# Side-chain chemistry at a minibinder interface with an Endozoicomonas protein

A protein surface that mixes charged and nonpolar groups poses a double problem. A binder must cover the exposed hydrocarbon while leaving neighbouring charges and backbone amides either a partner or access to water. The site considered here, formed by short helices and their flanking loops, is such a surface. It belongs to a pyridoxamine 5'-phosphate oxidase N-terminal domain-containing protein from Endozoicomonas.

The target sequence is: MSNKTSASELLRENPYCVLSTCHANSPWITPLLYAYDEHWNLYWISSIKSHHSEFLSKNPNAVAIVYQEPDYGRETSALYIEGTVEICNDASSVMTALKHYSVRTESGFSNAPEDYLLDSPCRFYKLTTHKAQSLGEAQWDNNLLIDRRVEVEIP

The starting design is a helical minibinder of 94 residues: GKTPLAKKAFDILWQTFLEIDDKVHAGEADAEFFKEVVETFEDVKEEVAEKSDNPKENKHVFVTIRDLLELVKANTDEDDEEVLEAVEDLKAKL

Computed backbone of the complex, before any changes:
């Protein structure tokens, strides 16, 4: 039986993802504490001056990975998420993000929506997920065992 | 950095947002519900305007109400003229 962790379990069990951004042919990656909603959109807090936030202001396309290393008999599992990123620019979108974020962690953030709006240096960001893939079973190809990504249905 | 009055206002607005979100996702948000929501926002606005000495905190409360009124409008049927009028009337007072 496969010991792979499902996409839903990966999201539930792994509160950090790695976000990849790109601008002017230059890639950037950063780990983020994220929350997610029932459609696998991702939410996080960042300073608008962070390198990845500046990149996103120029190019909103991003990918993220939630990765779980093999450990004590468990197989490698990963969820790859692709989408577009926007700032949550009003109180209702910030409150939506806060609702999901408060489920993830009890500390290290403010519960006040105005701390992510107006003259604050920080914002909530939302990645709207357009495509998701998981790490499928490896397959033989020309005497080599090759890992494959398989598309998964976004809920 | 909030006064007790501003904290109370934001708590009410937060709880009202959660109720809007729950009702909308359940398909249970109707005109009667939205009328009650707008009344709640108006009560919050009036209490803050009457009792608060802090113009910056007042602005933040009023901006939050305005944004939540747009959420109500976005989820209100075009035929619910009474709700839509109440939304626009309160927005004009902010």
């Amino acid at each position: 039986m496969s010991n792979k962790t499902s996409a839903s379990e990966l999201l539930r069990e792994n509160p950090y993802c790695v976000l990849s951004t790109c601008h002017a042919n230059s890639p950037w990656i950063t780990p983020l504490l994220y929350a997610y909603d029932e459609h696998w959109n991702l939410y996080w807090i960042s300073s608008i001056k962070s390198h990845h936030s500046e990149f996103l202001s120029k190019n909103p396309n991003a990918v993220a990975i939630v990765y779980q290393e093999p450990d004590y008999g468990r197989e490698t599992s990963a969820l790859y998420i692709e989408g577009t990123v926007e700032i949550c620019n009003d109180a209702s979108s910030v409150m939506t993000a806060l609702k999901h974020y408060s489920v993830r962690t009890e500390s290290g953030f403010s519960n006040a929506p105005e701390d992510y709006l107006l003259d604050s240096p920080c914002r909530f960001y939302k990645l709207t997920t357009h495509k998701a893939q998981s790490l499928g079973e490896a397959q033989w190809d020309n005497n080599l065992l090759i890992d494959r990504r398989v598309e998964v249905e976004i809920p | 950095g909030k006064t007790p009055l501003a904290k109370k206002a934001f708590d009410i607005l937060w709880q009202t947002f959660l109720e809007i979100d729950d009702k909308v996702h359940a398909g249970e948000a109707d005109a009667e519900f939205f009328k009650e929501v707008v009344e709640t926002f108006e009560d919050v606005k009036e209490e803050v305007a009457e009792k608060s000495d802090n113009p910056k905190e007042n602005k933040h409360v009023f901006v939050t109400i305005r944004d939540l009124l747009e959420l109500v409008k976005a989820n209100t049927d075009e035929d619910d003229e009474e709700v839509l009028e109440a939304v626009e009337d309160l927005k004009a007072k902010l």

All structures and binding outcomes described here are computed predictions, and none comes from an experiment.

In the starting model, binder helix 1 lays Phe10 against target Glu114, and Trp14, Phe17, Leu18 and Asp21 along the target helix bearing Met95 and Lys99. Binder helix 3 sets His60 against target Glu114 and Leu118, while its Thr64, Asp67, Leu68 and Leu71 gather around target Ala91 and Ser92. Each trial applies one or two swaps to the baseline, meaning the best design so far, and is judged against it.

## Around target Met95 and Lys99

In trial 1, variant L13M+L68A behaves in the prediction as a severely compromised binder. In the baseline, Leu68 of binder helix 3 rests on target Ser92 and Met95, whereas Leu13 of helix 1 only grazes Met95. The variant cannot be placed reliably on the target, so its contacts are unknown. Alanine plausibly leaves a gap where leucine covers the methionine, although that cost cannot be separated from the effect of Met13.

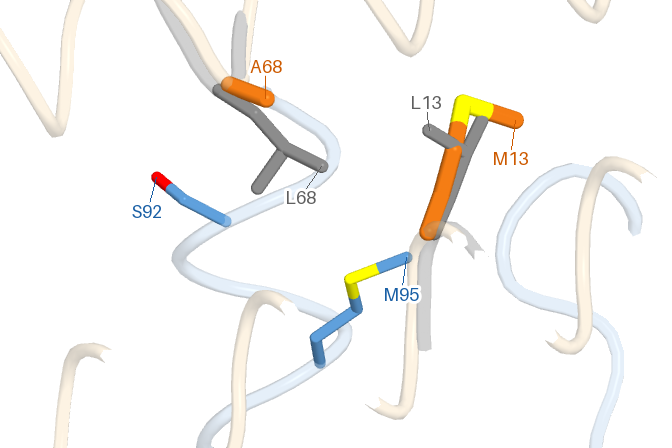
L68A and L13M are overlaid on the baseline pose near target Ser92 and Met95, with old side chains gray, new ones orange and target residues blue. Only one of the repeated predictions is pictured each time, with dashes for its possible hydrogen bonds; some don't hold up in repeat predictions, and the text doesn't count them.

In trial 2, L13V+D21H seems to diminish predicted affinity sharply. Binder Asp21 forms a salt bridge with target Lys99, which a mostly neutral histidine is unlikely to replace. Valine at position 13 is also shorter than leucine and less suited to a helix. Either swap could be responsible, and no dependable complex emerges to distinguish them. The starting design remains the baseline.

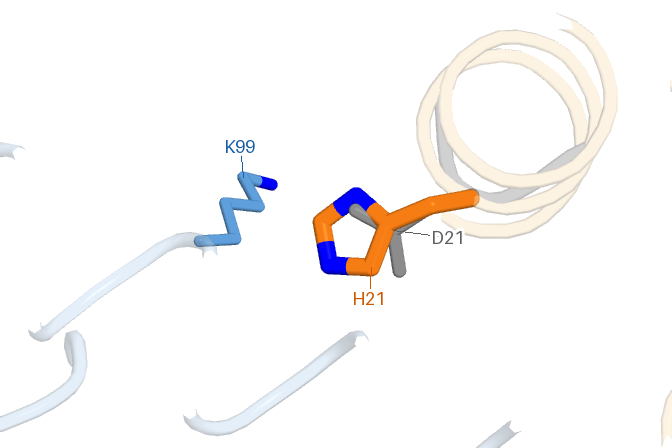
D21H is superimposed on the baseline pose beside target Lys99.

## The patch from target Pro113 to Leu118

Trial 3 introduces F10W+D77P, and the computed effect is favorable for binding. Binder Phe10 lies against target Glu114; the larger indole of Trp10 keeps that contact and extends to Leu117. Position 77 sits in a binder loop and has no lasting target contact as either aspartate or proline. Elsewhere, binder Trp14 gains target Pro113 and Asp21 settles against Lys99, while binder His60 loses Glu114 and Leu71 loses Ser92. Wider nonpolar coverage or a stiffer loop might explain the gain. Both swaps enter the baseline.

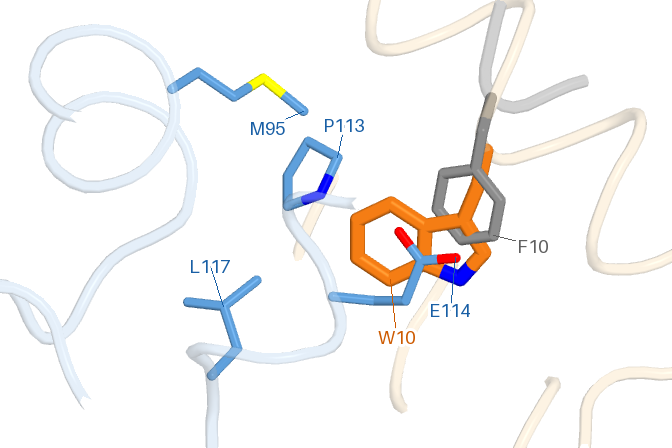
F10W is shown with target Met95, Pro113, Glu114 and Leu117.

In trial 4, the binder bearing W10F+H60L is predicted to engage the target more tightly than the baseline does. The restored Phe10 touches target Glu114 but gives up Leu117. On binder helix 3, Leu60 meets target Leu118 just as histidine does. Binder Leu71 regains target Ser92, and a salt bridge between binder Lys56 and target Asp119 disappears. Leucine is probably a better partner than a polar imidazole for another leucine, though the swap is not tested alone. This variant becomes the baseline, differing from the start by H60L+D77P.

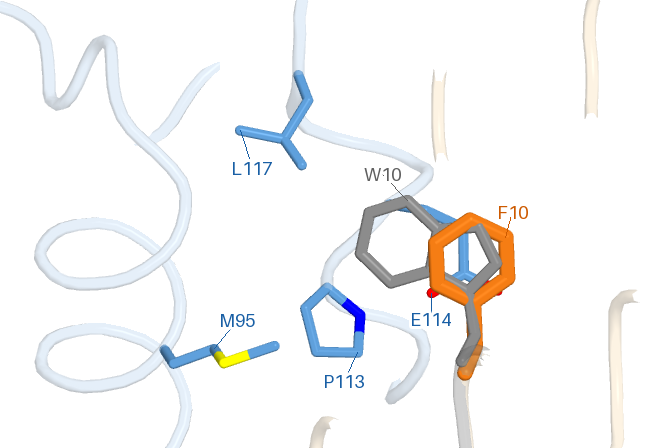
W10F is shown among target Met95, Pro113, Glu114 and Leu117.

## The target helix beginning at Ala91

In trial 5, variant F10L+D67T is modelled as a much poorer binder. Asp67, on binder helix 3, lies against target Asp90 and Ala91 and hydrogen-bonds to the Ala91 backbone. Threonine lacks its charge and reach, while leucine at position 10 removes the flat ring facing target Glu114. The variant finds no convincing placement, so both explanations remain inferences.

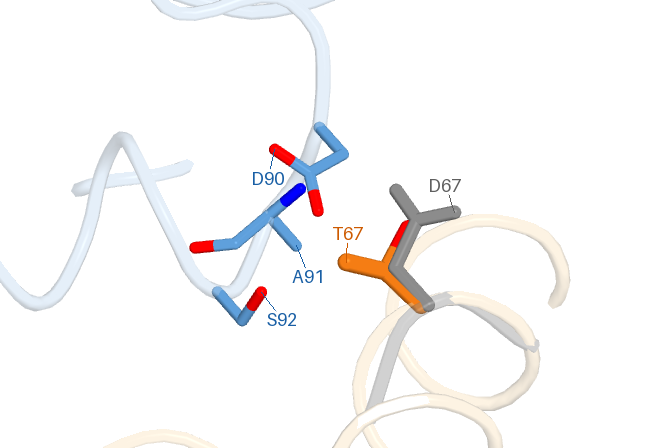
D67T is laid onto the baseline pose near target Asp90, Ala91 and Ser92.

In trial 6, L13D+F17Y appears to reduce computed affinity greatly. Both swaps fall on binder helix 1, where Phe17 covers target Met95 and Thr96 and Leu13 sits at the margin of Met95. The new contacts cannot be assigned with confidence. A carboxylate and a phenolic hydroxyl are both costly to withdraw from water, and either might be poorly accommodated beside the methionine.

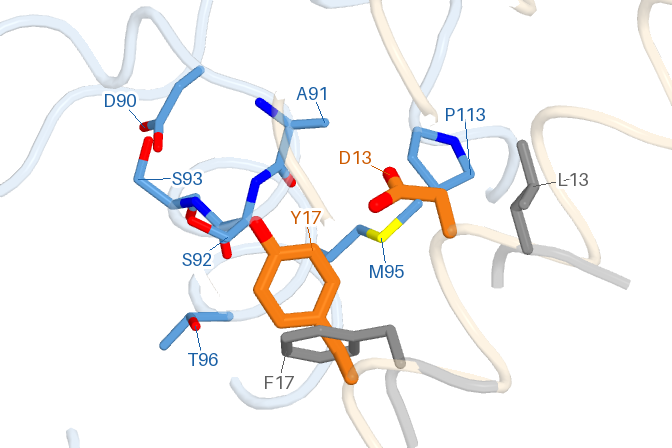
F17Y and L13D are overlaid on the baseline pose, with target residues including Ser92, Met95, Thr96 and Pro113.

For trial 7, D21E+D67V, the predicted effect is strongly unfavorable for binding. Glutamate preserves the charge that binder Asp21 offers target Lys99, but on a longer arm. Valine has no side-chain group able to reproduce the hydrogen bond from binder Asp67 to target Ala91. The latter is the more drastic chemical change, but without a trustworthy complex the loss cannot be apportioned.

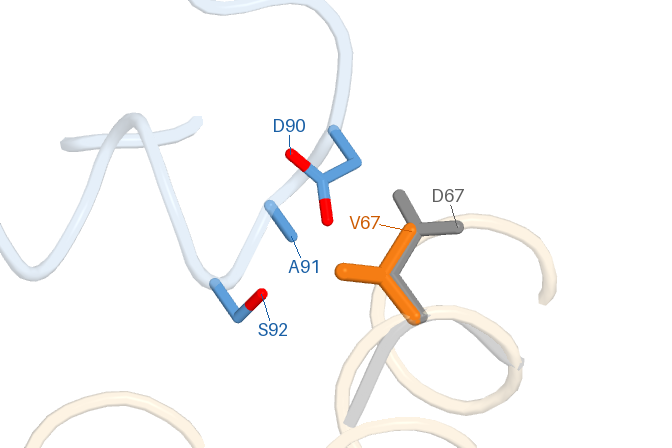
D67V is superimposed on the baseline pose beside target Asp90, Ala91 and Ser92.

In trial 8, the binder bearing D67N alone is expected to hold the target far less tightly than the baseline does. Asn67 retains the contacts with target Asp90 and Ala91, including the backbone hydrogen bond, so contacts alone do not explain the result. Charge may do so. Target Ala91 lies at the start of a helix, where exposed backbone NH groups generally favor a carboxylate over a neutral amide of similar shape. The baseline from trial 4 stands.

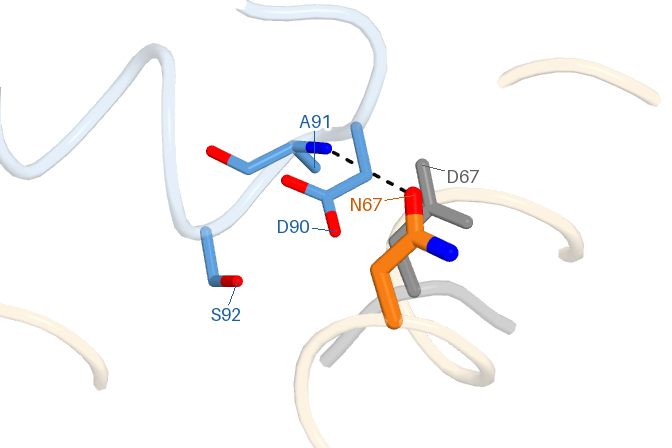
D67N is shown with target Asp90, Ala91 and Ser92.

## Binder helix 2 and the middle of helix 3

In trial 9, variant K35L behaves in the model as a binder equivalent to the baseline. Neither lysine nor leucine at this position on binder helix 2 makes a persistent target contact, which probably explains why removing the charge matters little. The swap is not retained.

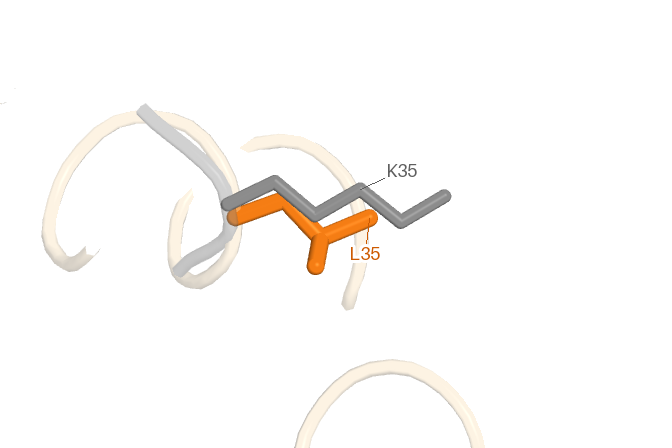
K35L is shown on the binder, with no target residue near enough to be drawn.

In trial 10, T64I seems to enhance predicted affinity. Thr64 of binder helix 3 touches target Ala91, whereas Ile64 spans Ala91 and Leu117. Binder Phe17 also picks up target Ser92. Isoleucine keeps the branched shape of threonine but exchanges its hydroxyl for an ethyl group, which presumably fills the nonpolar space between these target segments more completely. As the only swap, it can be credited with the gain, and it joins the baseline.

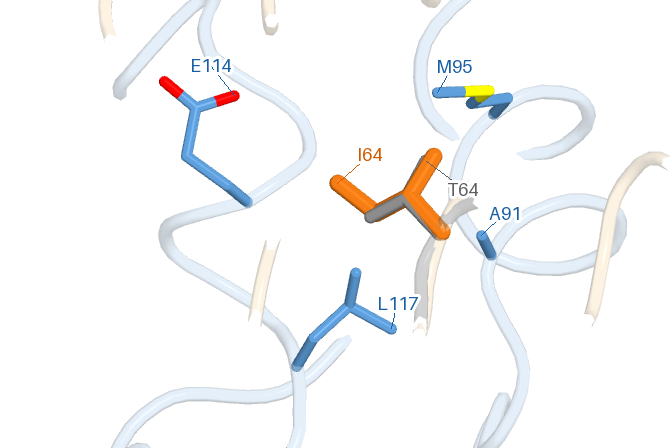
T64I is shown with target Ala91, Met95, Glu114 and Leu117.

## The aromatic face of binder helix 1 and its surroundings

Trial 11 combines F10L+F17M, with a computed effect that is highly unfavorable for binding. Leu10 still meets target Glu114, and Met17 keeps target Ser92 and Met95 but loses Thr96. Between them, binder Trp14 leaves target Leu98 and Lys99 for Ala91 and Glu114, hydrogen-bonding to the latter, and binder Leu18 also parts from Lys99. The phenyl rings may therefore help to seat helix 1 along the target, in a way that the new hydrogen bond does not make up for.

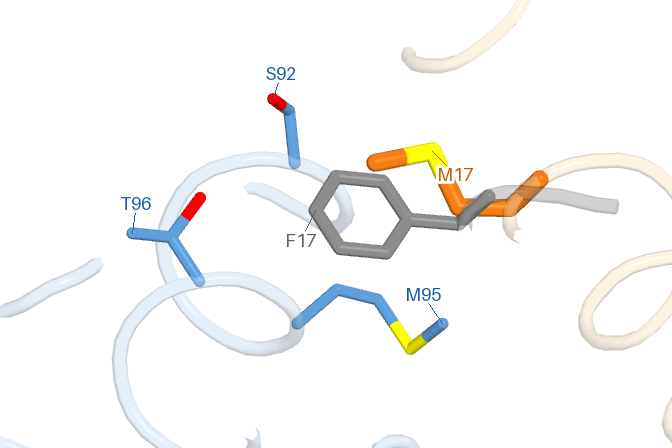
F17M is shown against target Ser92, Met95 and Thr96.

In trial 12, the binder bearing F10I+I64N is predicted to engage the target much more weakly than the baseline does. Isoleucine removes the ring beside target Glu114, and asparagine puts a polar amide where binder Ile64 bridges target Ala91 and Leu117. The bound arrangement is too uncertain to read. A nonpolar preference at position 64 would agree with trial 10, but position 10 may contribute as well.

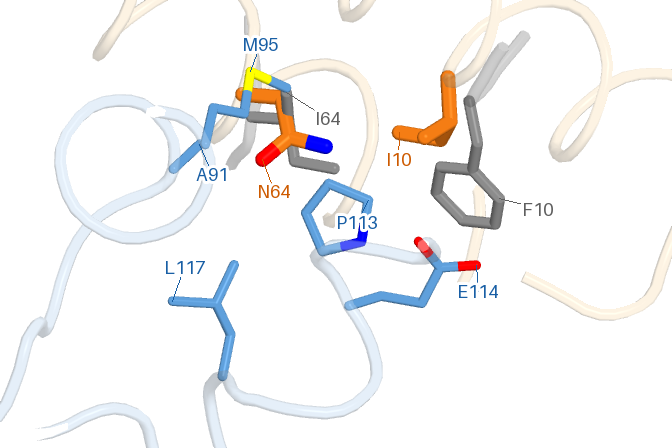
I64N and F10I are laid onto the baseline pose near target Ala91, Met95, Pro113, Glu114 and Leu117.

In trial 13, variant K2Y+A74E is modelled as a binder on a par with the baseline. Lys2, in the binder's N-terminal loop, forms salt bridges with target Glu114 and Asp115; Tyr2 simply leans on Glu114. Position 74 of binder helix 3 has no stable target contact before or after, and a new salt bridge links binder Asp22 to target Lys99. The lost ion pairs may be worth little in water, or the new one may offset them. Neither swap is kept.

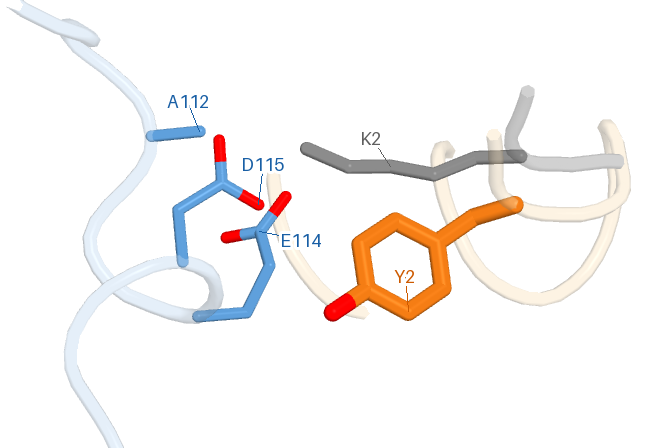
K2Y is shown beside target Ala112, Glu114 and Asp115.

In trial 14, W14Y seems to leave predicted affinity intact. Binder Trp14 contacts target Met95, Leu98, Lys99 and Pro113, and tyrosine preserves all of these except Lys99. A smaller aromatic ring apparently suffices to cover the nonpolar part of this patch. The baseline keeps tryptophan.

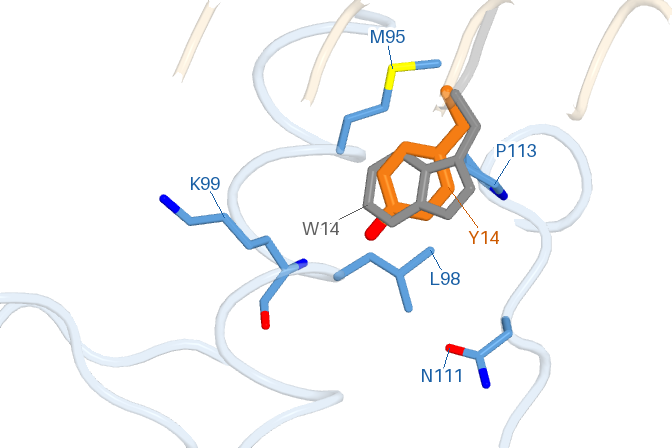
W14Y is shown among target Met95, Leu98, Lys99, Asn111 and Pro113.

## The junction of target Asp90 and Ala91

For trial 15, F17M+D67S, the modelled effect on binding is very unfavorable. Binder Ser67 keeps the contact and backbone hydrogen bond with target Ala91 but no longer reaches Asp90, and binder Met17 again loses target Thr96. Binder Trp14 and Leu18 change contacts exactly as in trial 11, suggesting that the shared F17M drives that rearrangement. Position 67 also loses its charge, so the outcome cannot be assigned to either swap alone.

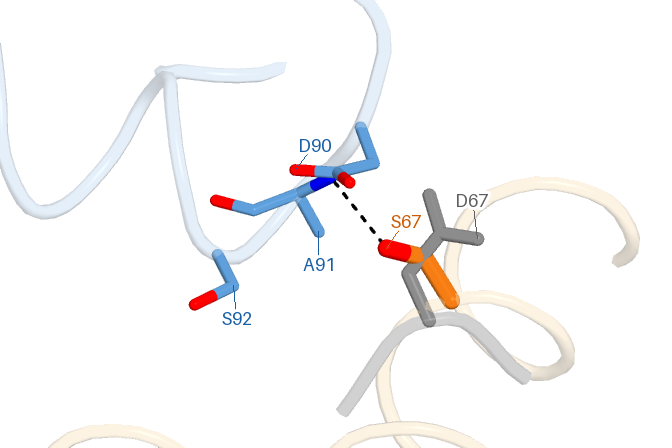
D67S is shown with target Asp90, Ala91 and Ser92.

In trial 16, the binder bearing D67H is computed to engage the target far less tightly than the baseline does. Like aspartate, His67 lies against target Asp90 and Ala91 and hydrogen-bonds to the Ala91 backbone. As with asparagine, unchanged contacts accompany a large loss, which supports the inference that the carboxylate itself matters. The swap is discarded.

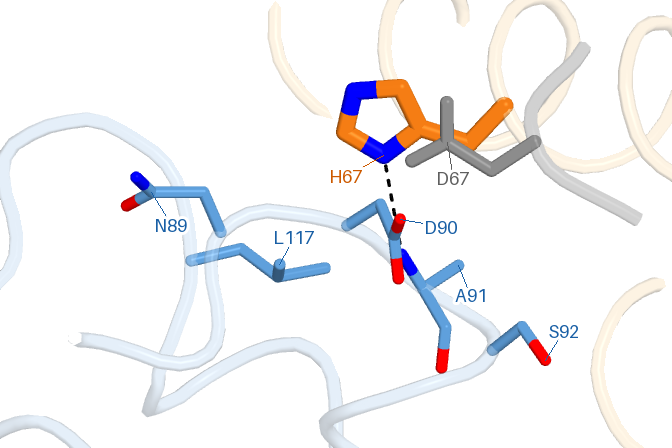
D67H is shown with target Asn89, Asp90, Ala91, Ser92 and Leu117.

## The interface as a whole

The best design is the baseline established in trial 10, carrying H60L+T64I+D77P. It is predicted to bind far better than the starting design, and its interface is modelled with confidence.

Its sequence is: GKTPLAKKAFDILWQTFLEIDDKVHAGEADAEFFKEVVETFEDVKEEVAEKSDNPKENKLVFVIIRDLLELVKANTPEDDEEVLEAVEDLKAKL

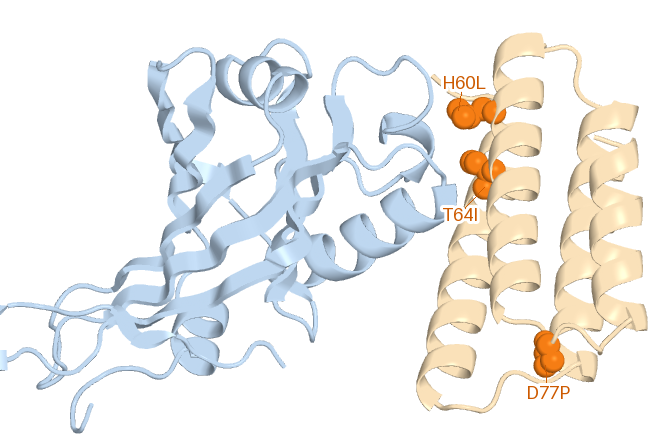
The final complex is shown with the target pale blue, the binder pale orange and the side chains that differ from the start as orange spheres.

On binder helix 3, the predictions favor aliphatic side chains next to a specific anion. Ile64, spanning target Ala91 and Leu117, is the one gain traced to a single swap. Binder Leu60 and Val63 extend that surface over target Leu118, while binder Leu68 and Leu71 cover target Ser92. Position 67 calls for aspartate at the target Ala91 backbone, since asparagine and histidine fare far worse even with the hydrogen bond preserved.

On binder helix 1, the predictions favor an aromatic ring at position 10, tryptophan or tyrosine at 14, and phenylalanine at 17 over target Met95 and Thr96. At the polar rim, binder Asp21 pairs with target Lys99 and binder His25 hydrogen-bonds to target Glu38, whereas the salt bridges of binder Lys2 appear replaceable.

The clearest change to avoid is neutralizing binder Asp67. On the weaker evidence of paired swaps, the predictions also disfavor nonaromatic residues at binder positions 10 and 17, added polarity at 17 or 64, truncation of Leu68, and replacement of Leu13 or Asp21.